# Reading a nanobody interface on a DUF86 protein

The target was a bacterial DUF86 domain-containing protein, and the sequence used may represent just one domain of it.

Target sequence: MQPEDRIRLKHIIEEAKEACLYVQGLSFEDFLHDGKTVRAVIRSIEIIGEAASKISMELREDYPDIPWKKIIGMRNRLVHVYFDIDHEVIWRTVQVNLPPLISKLEQVINSE

The site was a largely helical surface, running from the target's loop around D65 to the helix bearing K104 and Q107. The binder was a nanobody, numbered here sequentially along its chain rather than by an antibody scheme.

Starting nanobody: QVQLQESGGGLVQAGGSLRLSCAGSGRFTSSYDVAWFRQAPGKEREFVSSIRWGSGSTVYRDSVKGRFTIARDNAANAVYLQMNSLKPEDTAVYYCAAIDETIFRSYWGQGTQVTVSS

In silico complex, binder last:
């Protein structure tokens, strides 16, 4: 794997872990009323998407089970049309989608 | 919409084995990840393992690699988690989830208790 891809994968992993930490110990109800945490999570997801967009096509083709397109486009779904934020989608992204993504990307780094 | 039913939990001695099953009422599509999560009392729910239904590609949490094996059975529309060399820290309620990455949706089972005694 190219050095740039490894650096970007590490950034994605660290930002995904940060997003998971931001919601640690919160209920969904707590999250709904915590505008600072909501914005911090959105920012982490934006950073993840930007870093993923710069991953080489060679690496993406080697790991087609990783949803690269969805990772890259993730922020657009969360902040669609005039800041219409979908808190439930953000919450599920962090609680359900990010943890297995972290493990998938760690496997990629460790297998190279 | 998919409904999930876990089974196979129980009480086992440290070093023992259990096999968890997750059966789906609706067909899993090729884009689904079928995953196991677990939650111990007073702890956060954590990812354990997943399998991509279409490709069979598997992912494991580091702490279970080499001890746990996830597998699919297309005919039964089911996923299994073989848990070997169980430790007290594996004690948790284990949840099956079907994650549809195409629409950011997930479907969850009710959970099955796994208790590992020393």
């Amino acid at each position: 794997m190219q050095p740039e891809d490894r650096i970007r994968l590490k950034h994605i992993i660290e930002e995904a872990k940060e997003a998971c930490l931001y919601v640690q110990g919160l209920s969904f109800e707590d999250f709904l009323h915590d505008g600072k945490t909501v914005r911090a999570v959105i920012r982490s997801i934006e950073i993840i998407g930007e870093a993923a967009s710069k991953i080489s096509m060679e690496l993406r083709e080697d790991y087609p089970d990783i949803p690269w397109k969805k990772i890259i486009g993730m922020r657009n779904r969360l902040v669609h049309v005039y800041f219409d934020i979908d808190h439930e989608v953000i919450w599920r992204t962090v609680q359900v989608n990010l943890p297995p993504l972290i493990s998938k990307l760690e496997q990629v780094i460790n297998s190279e | 919409q998919v409904q999930l039913q876990e089974s196979g939990g129980g009480l086992v001695q440290a070093g023992g084995s259990l096999r968890l099953s997750c059966a789906g009422s609706g067909r899993f599509t090729s884009s689904y990840d079928v995953a196991w999560f677990r939650q111990a009392p007073g702890k956060e729910r954590e990812f354990v393992s997943s399998i991509r239904w279409g490709s069979g590609s598997t992912v494991y949490r580091d702490s279970v690699k080499g001890r746990f094996t996830i597998a699919r059975d297309n005919a039964a529309n089911a996923v299994y988690l073989q848990m070997n060399s169980l430790k007290p820290e594996d004690t948790a309620v284990y949840y099956c989830a079907a994650i549809d990455e195409t629409i950011f949706r997930s479907y969850w089972g009710q959970g099955t208790q796994v208790t590992v005694s020393s």

All structures and changes in binding described here were computed, and none was measured. Each step made one edit to the parent sequence, meaning the best design up to that point.

## CDR2 and the tip of CDR3

Step 1 was S55K, and predicted binding went down. The binder's S55, in CDR2, had hydrogen bonded to the target's D65. Lysine might have been expected to pair with that carboxylate, but the variant could not be placed reliably on the target. A long side chain may have been a poor substitute for a short hydroxyl at close range.

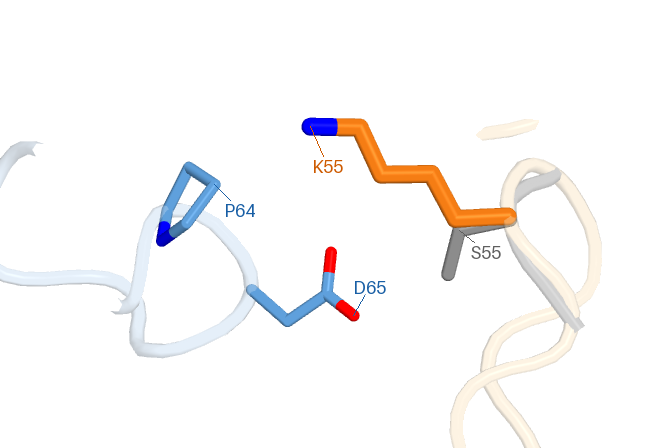
S55K near the target's P64 and D65, with the old side chain gray, the new one orange and target residues blue. Here and below, any dashes link polar atoms that lie close in one sampled model; the text counts only contacts that most of the models share.

Step 2, S55D, was predicted to bind more weakly than the parent sequence, and its placement was also uncertain. Aspartate replaced a hydrogen bond donor with a charge that would repel the target's D65. Since both charges lost, the position appeared to suit a small, neutral donor.

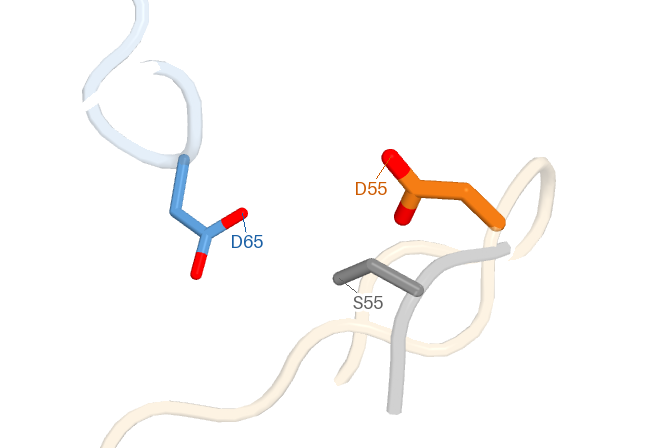
S55D beside the target's D65.

In step 3, T102Q reduced predicted binding. The binder's T102, in CDR3, had only grazed the target's K70, and the glutamine variant gave no dependable complex. So faint a contact did not explain the loss.

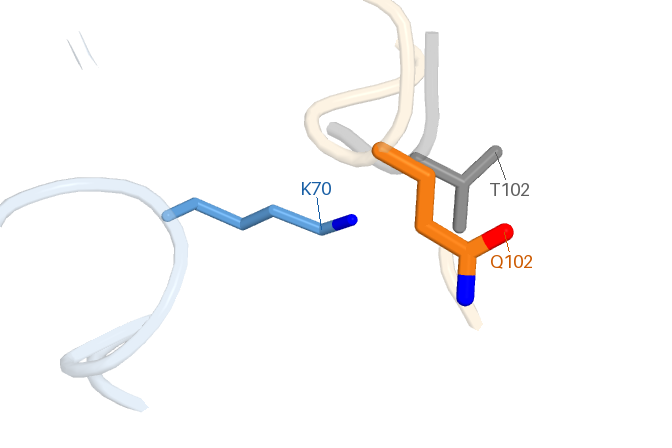
T102Q with the target's K70.

Step 4 made V59I, and modelled binding moved downward. The binder's V59, in CDR2, had rested against the target's S103, K104 and Q107. Isoleucine added only one carbon, yet the binding arrangement became unclear, suggesting that valine already filled the available space.

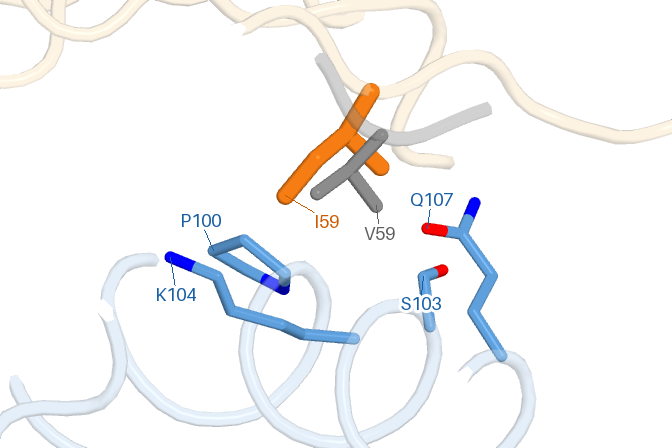
V59I among the target's P100, S103, K104 and Q107.

## The flanks of CDR3 and the contact with K104

Step 5, S106G, came out weaker than the parent sequence in the prediction. The binder's S106, late in CDR3, had hydrogen bonded to the target's R92. Glycine removed the hydroxyl and probably loosened the backbone, and no trustworthy complex emerged.

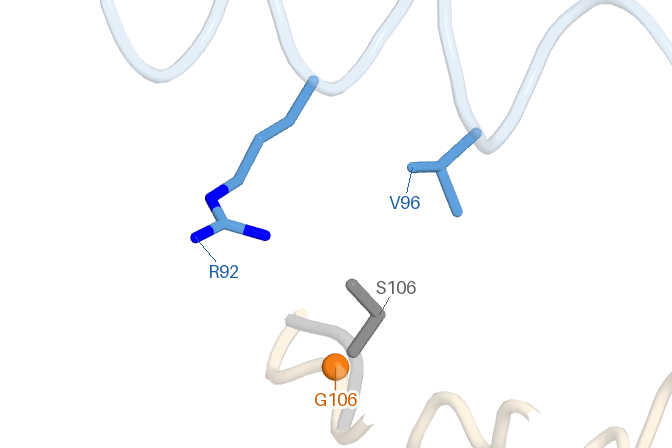
S106G laid onto the earlier design's pose, with the target's R92 and V96.

In step 6, D33P lowered expected binding. The binder's D33, in CDR1, had formed a salt bridge with the target's K104. Proline could not supply that charge and would also constrain the backbone. Either might explain why this variant's placement was unresolved.

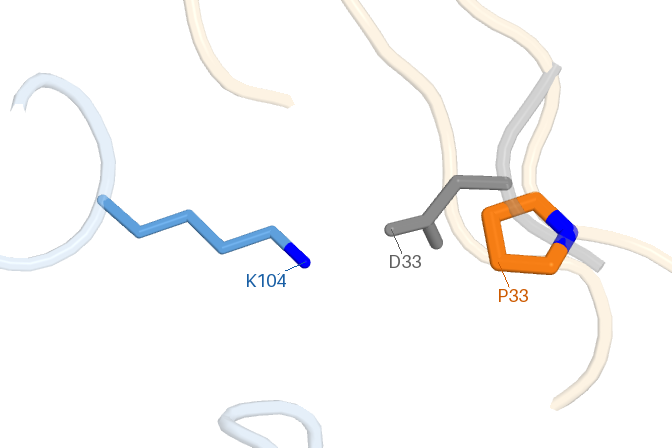
D33P laid onto the earlier design's pose, with the target's K104.

Step 7 introduced E101G, and the predicted direction was downward. The binder's E101, in CDR3, had lain against the target's P67 and formed a salt bridge with its K104. Glycine offered neither the packing surface nor the charge, and the model found no convincing fit.

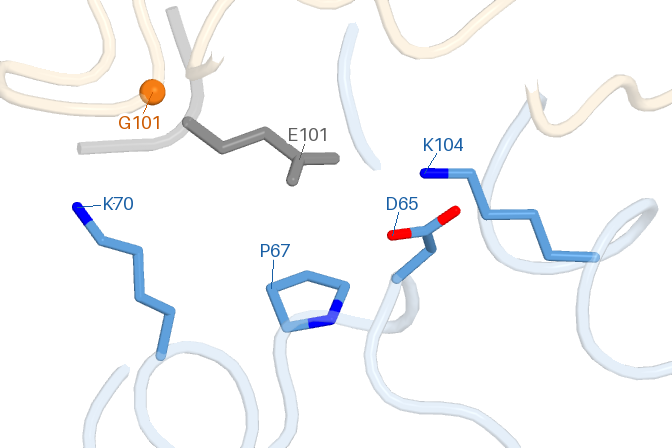
E101G laid onto the earlier design's pose, with the target's D65, P67, K70 and K104.

Step 8, E101N, was also computed to be weaker than the parent sequence, with an uncertain orientation. Asparagine was polar but shorter and uncharged, so it could not reproduce the salt bridge to the target's K104. Together, the two edits suggested that glutamate's charge, its reach or both mattered.

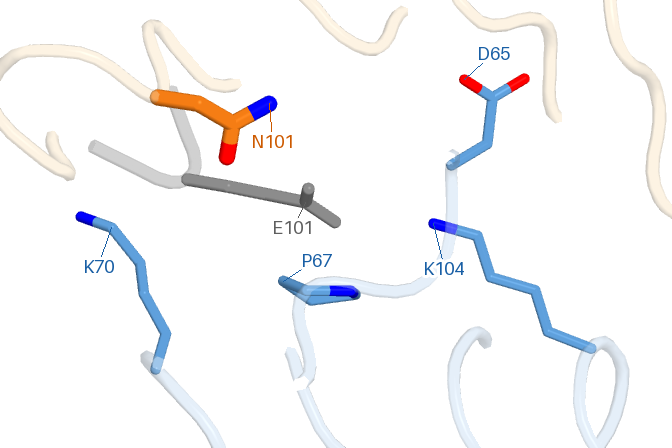
E101N laid onto the earlier design's pose, with the target's D65, P67, K70 and K104.

In step 9, S106I reduced predicted binding and left the complex poorly defined. Isoleucine, like glycine, could not keep the side-chain hydrogen bond to the target's R92, which was a plausible shared cause. The starting nanobody therefore remained the parent sequence.

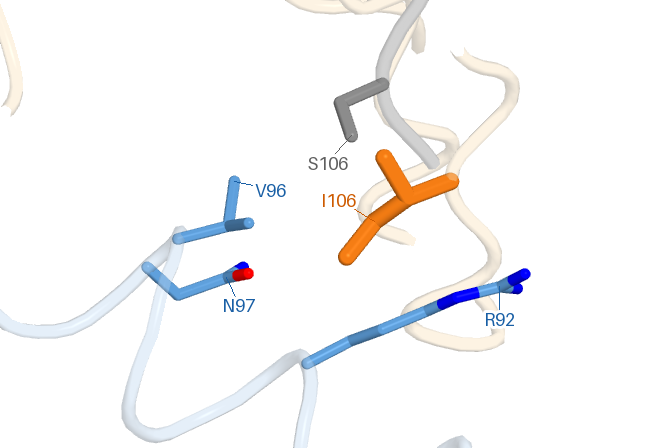
S106I near the target's R92, V96 and N97.

## The central loop of CDR3, with CDR1 alongside

Step 10 was F104E, and predicted binding rose sharply. The binder's F104 had leaned on the target's K70 and R77, both positively charged. Glutamate kept the packing against K70 and added a salt bridge to R77. This basic patch evidently suited a complementary charge better than an aromatic ring. F104E was carried forward.

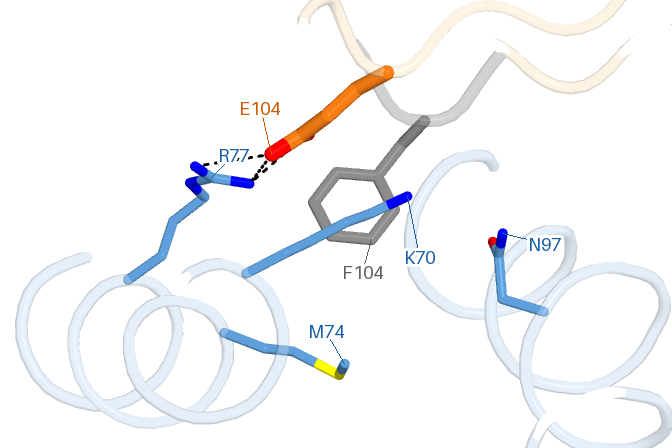
F104E with the target's K70, M74, R77 and N97.

Step 11, D33W, was predicted to be far weaker than the new parent sequence. A large, neutral ring replaced the aspartate that had paired with the target's K104, and the nanobody could no longer be positioned with confidence. As with proline, the salt bridge was forfeited, and crowding may have added to the cost.

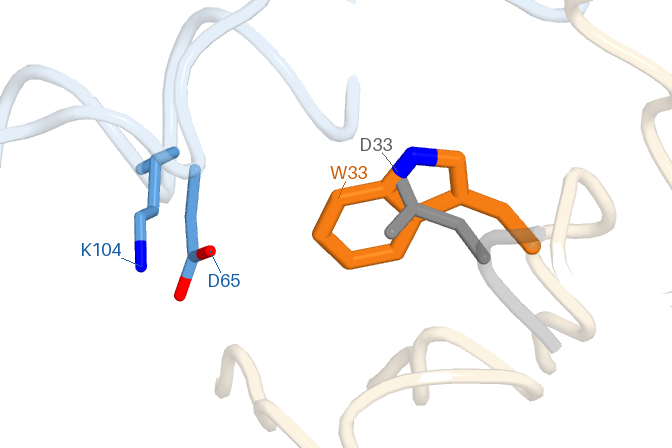
D33W near the target's D65 and K104.

In step 12, I103Q lowered modelled binding. Neither the binder's I103 nor the glutamine replacing it made a persistent contact with the target, so the contacts offered no explanation.

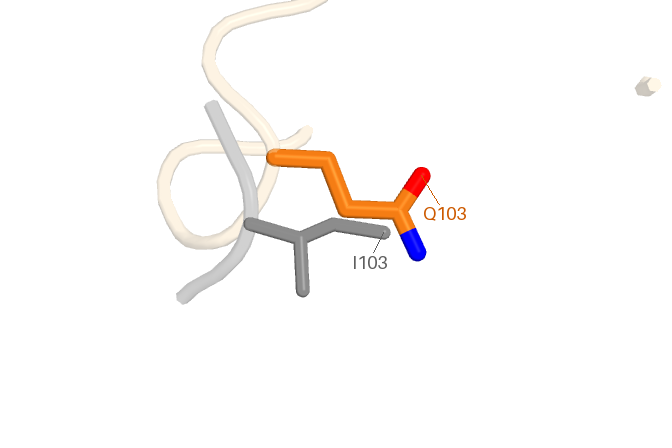
I103Q, with no target residue close enough to be drawn.

Step 13 made T102I, and predicted binding went up. In this parent sequence, the binder's T102 had no lasting target contact, whereas isoleucine nestled against the target's P67, I71, M74 and N97. That mostly nonpolar surface plausibly suited a branched hydrocarbon better than threonine or the glutamine tried earlier.

The neighbouring binder residues engaged as well. I103 now touched the target's M74 and made a backbone hydrogen bond to its N97, while E104 gained a salt bridge to the target's K70. The edit seemed to have seated the loop more closely, and it was kept alongside F104E.

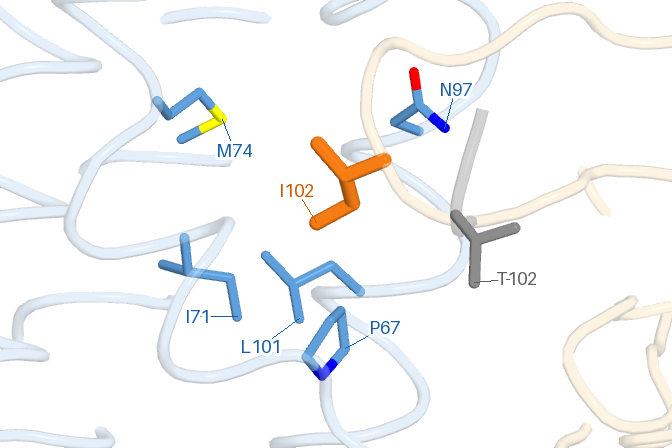
T102I with the target's P67, I71, M74, N97 and L101, the old binder laid onto the new pose.

Step 14 returned to I103Q, which was predicted to be stronger than the parent sequence. By now the binder's I103 lay against the target's M74, R77 and V89. Glutamine preserved those contacts and the backbone hydrogen bond to the target's N97. It added packing against the target's T93 and hydrogen bonds to T93 and the M74 backbone. The binder's backbone at both Q103 and E104 also bonded to the target's R92.

Some contacts were given up: the binder's E104 lost its salt bridge to the target's K70, and its framework residue F37 left the target's V96. Still, the edit was carried forward. The contrast with step 12 showed the importance of context, since the amide apparently paid off only once I102 had brought it within reach of partners.

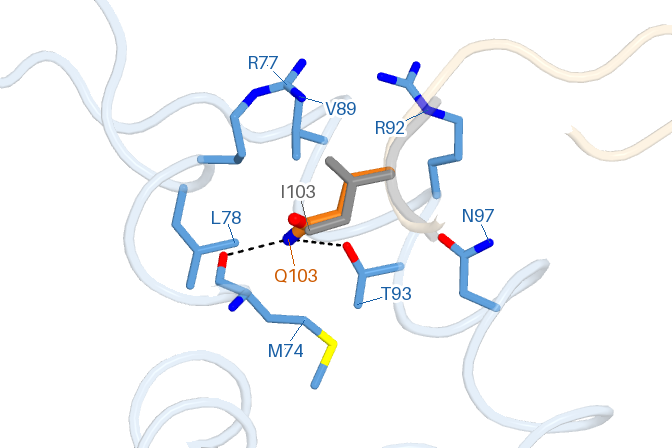
I103Q among the target's M74, R77, L78, V89, R92, T93 and N97.

## Around the target's D65 and K104

In step 15, D33E greatly reduced predicted binding, and no reliable complex was obtained. Glutamate retained the charge that had paired with the target's K104 but extended it by one carbon. With proline and tryptophan also losing, the position appeared to need aspartate's short reach as well as its charge.

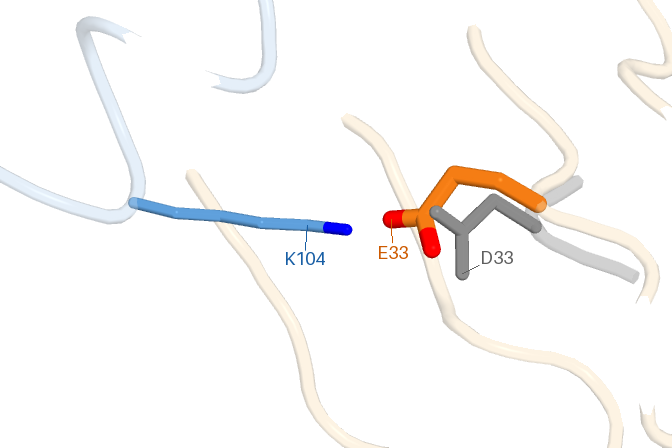
D33E beside the target's K104.

Step 16 was R52K, and expected binding fell steeply. The binder's R52, in CDR2, had packed against the target's D65, formed a salt bridge with it and hydrogen bonded to its backbone, despite lying near the like charge of the target's K104. The lysine variant had no well-defined placement. A single amino group probably could not engage side chain and backbone together as arginine's broad guanidinium had.

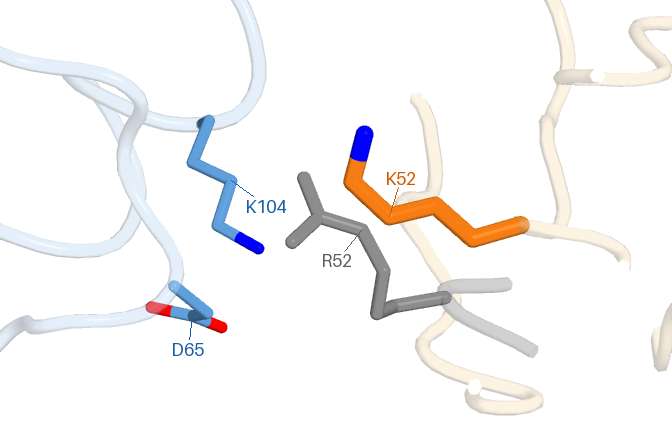
R52K with the target's D65 and K104.

Step 17, S57K, was modelled as far weaker than the parent sequence, with its orientation in doubt. The binder's S57 had hydrogen bonded to the target's D65 in the starting design but now only brushed it. That contact hardly accounted for so large a loss, though extra bulk and positive charge near the binder's R52 may have been unwelcome.

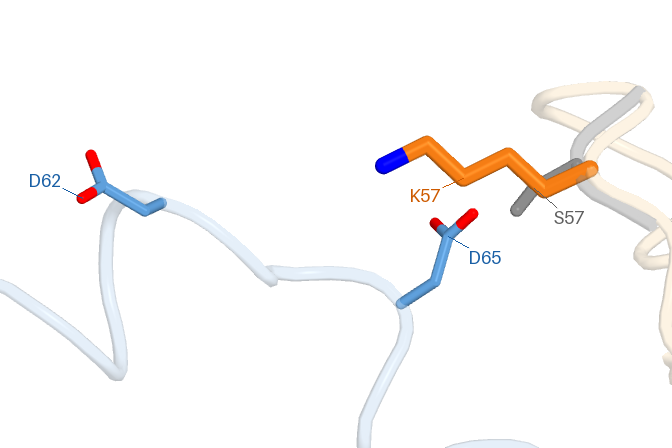
S57K near the target's D62 and D65.

In step 18, V59I was tried again and strongly reduced predicted binding. The binder's V59 still sat against the target's S103 and K104, and isoleucine again left the fit unsettled. The same direction in two different parents supported the idea of a tight limit on size.

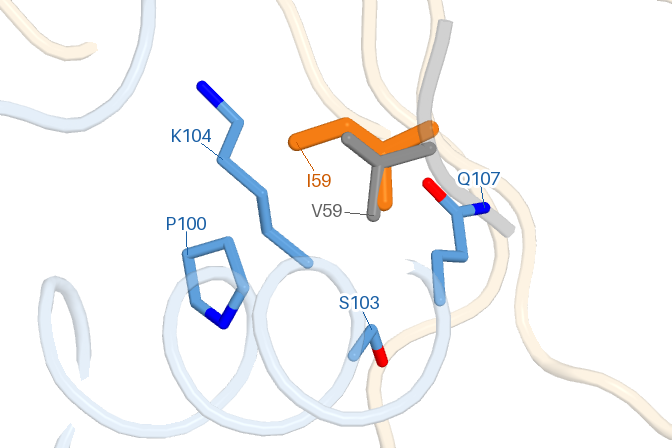
V59I with the target's P100, S103, K104 and Q107.

## The base of CDR3

Step 19 made S106Q, and computed binding moved downward. In this parent sequence the binder's S106 made only a glancing contact with the target's V96. Glutamine packed against V96, and the binder's F37 regained contact with it, but the backbone hydrogen bond from the binder's E104 to the target's R92 disappeared. The added packing may have come at the expense of the loop's seating. Serine had outperformed every replacement tried here.

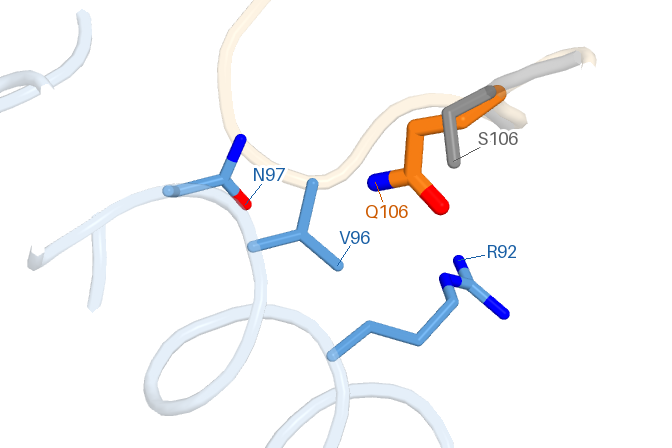
S106Q near the target's R92, V96 and N97.

## The whole interface

The best design was the one from step 14, carrying F104E, T102I and I103Q. It was predicted to bind far better than the starting nanobody, and its interface was modelled with confidence.

Final nanobody: QVQLQESGGGLVQAGGSLRLSCAGSGRFTSSYDVAWFRQAPGKEREFVSSIRWGSGSTVYRDSVKGRFTIARDNAANAVYLQMNSLKPEDTAVYYCAAIDEIQERSYWGQGTQVTVSS

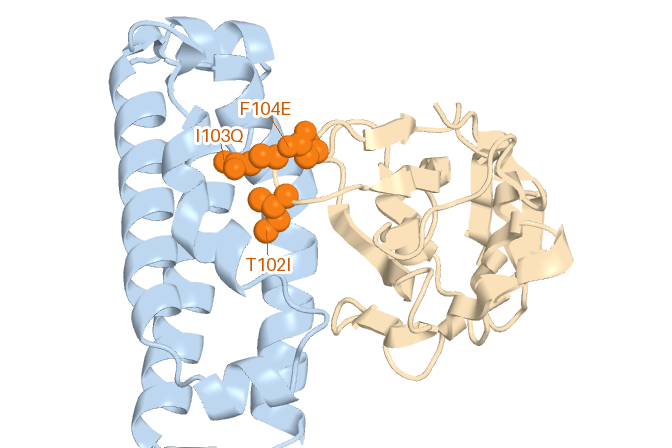
The final complex, with the target pale blue, the binder pale orange and the side chains that differ from the start as orange spheres.

The predictions favored a CDR3 matched closely to the target's mixed surface. At binder position 102, that meant a branched hydrophobic residue against the target's P67 and M74. At 103, it meant an amide bonding to the target's T93 and M74 backbone, provided I102 was present. At 104, it meant an acid facing the target's R77. Glutamate was also preferred at binder position 101, where it ended up paired with the target's K70 rather than K104.

Elsewhere, the predictions favored keeping the binder's short, acidic D33 against the target's K104, its R52 and small S55 on the target's D65, and its compact V59 against the target's S103 and K104. Serine remained preferred at binder positions 57 and 106. Other binder contacts were never tested by an edit, including F47 on the target's P99 and P100, I99 and W108 on its V96, and the backbone of T58 and Y60 on its Q107.

The computed results argued against crowding CDR2 with added bulk or charge, removing the acids at binder positions 33 and 101, and assuming that similar residues were interchangeable. D33E, R52K and V59I all looked conservative, yet each brought a large predicted loss of binding.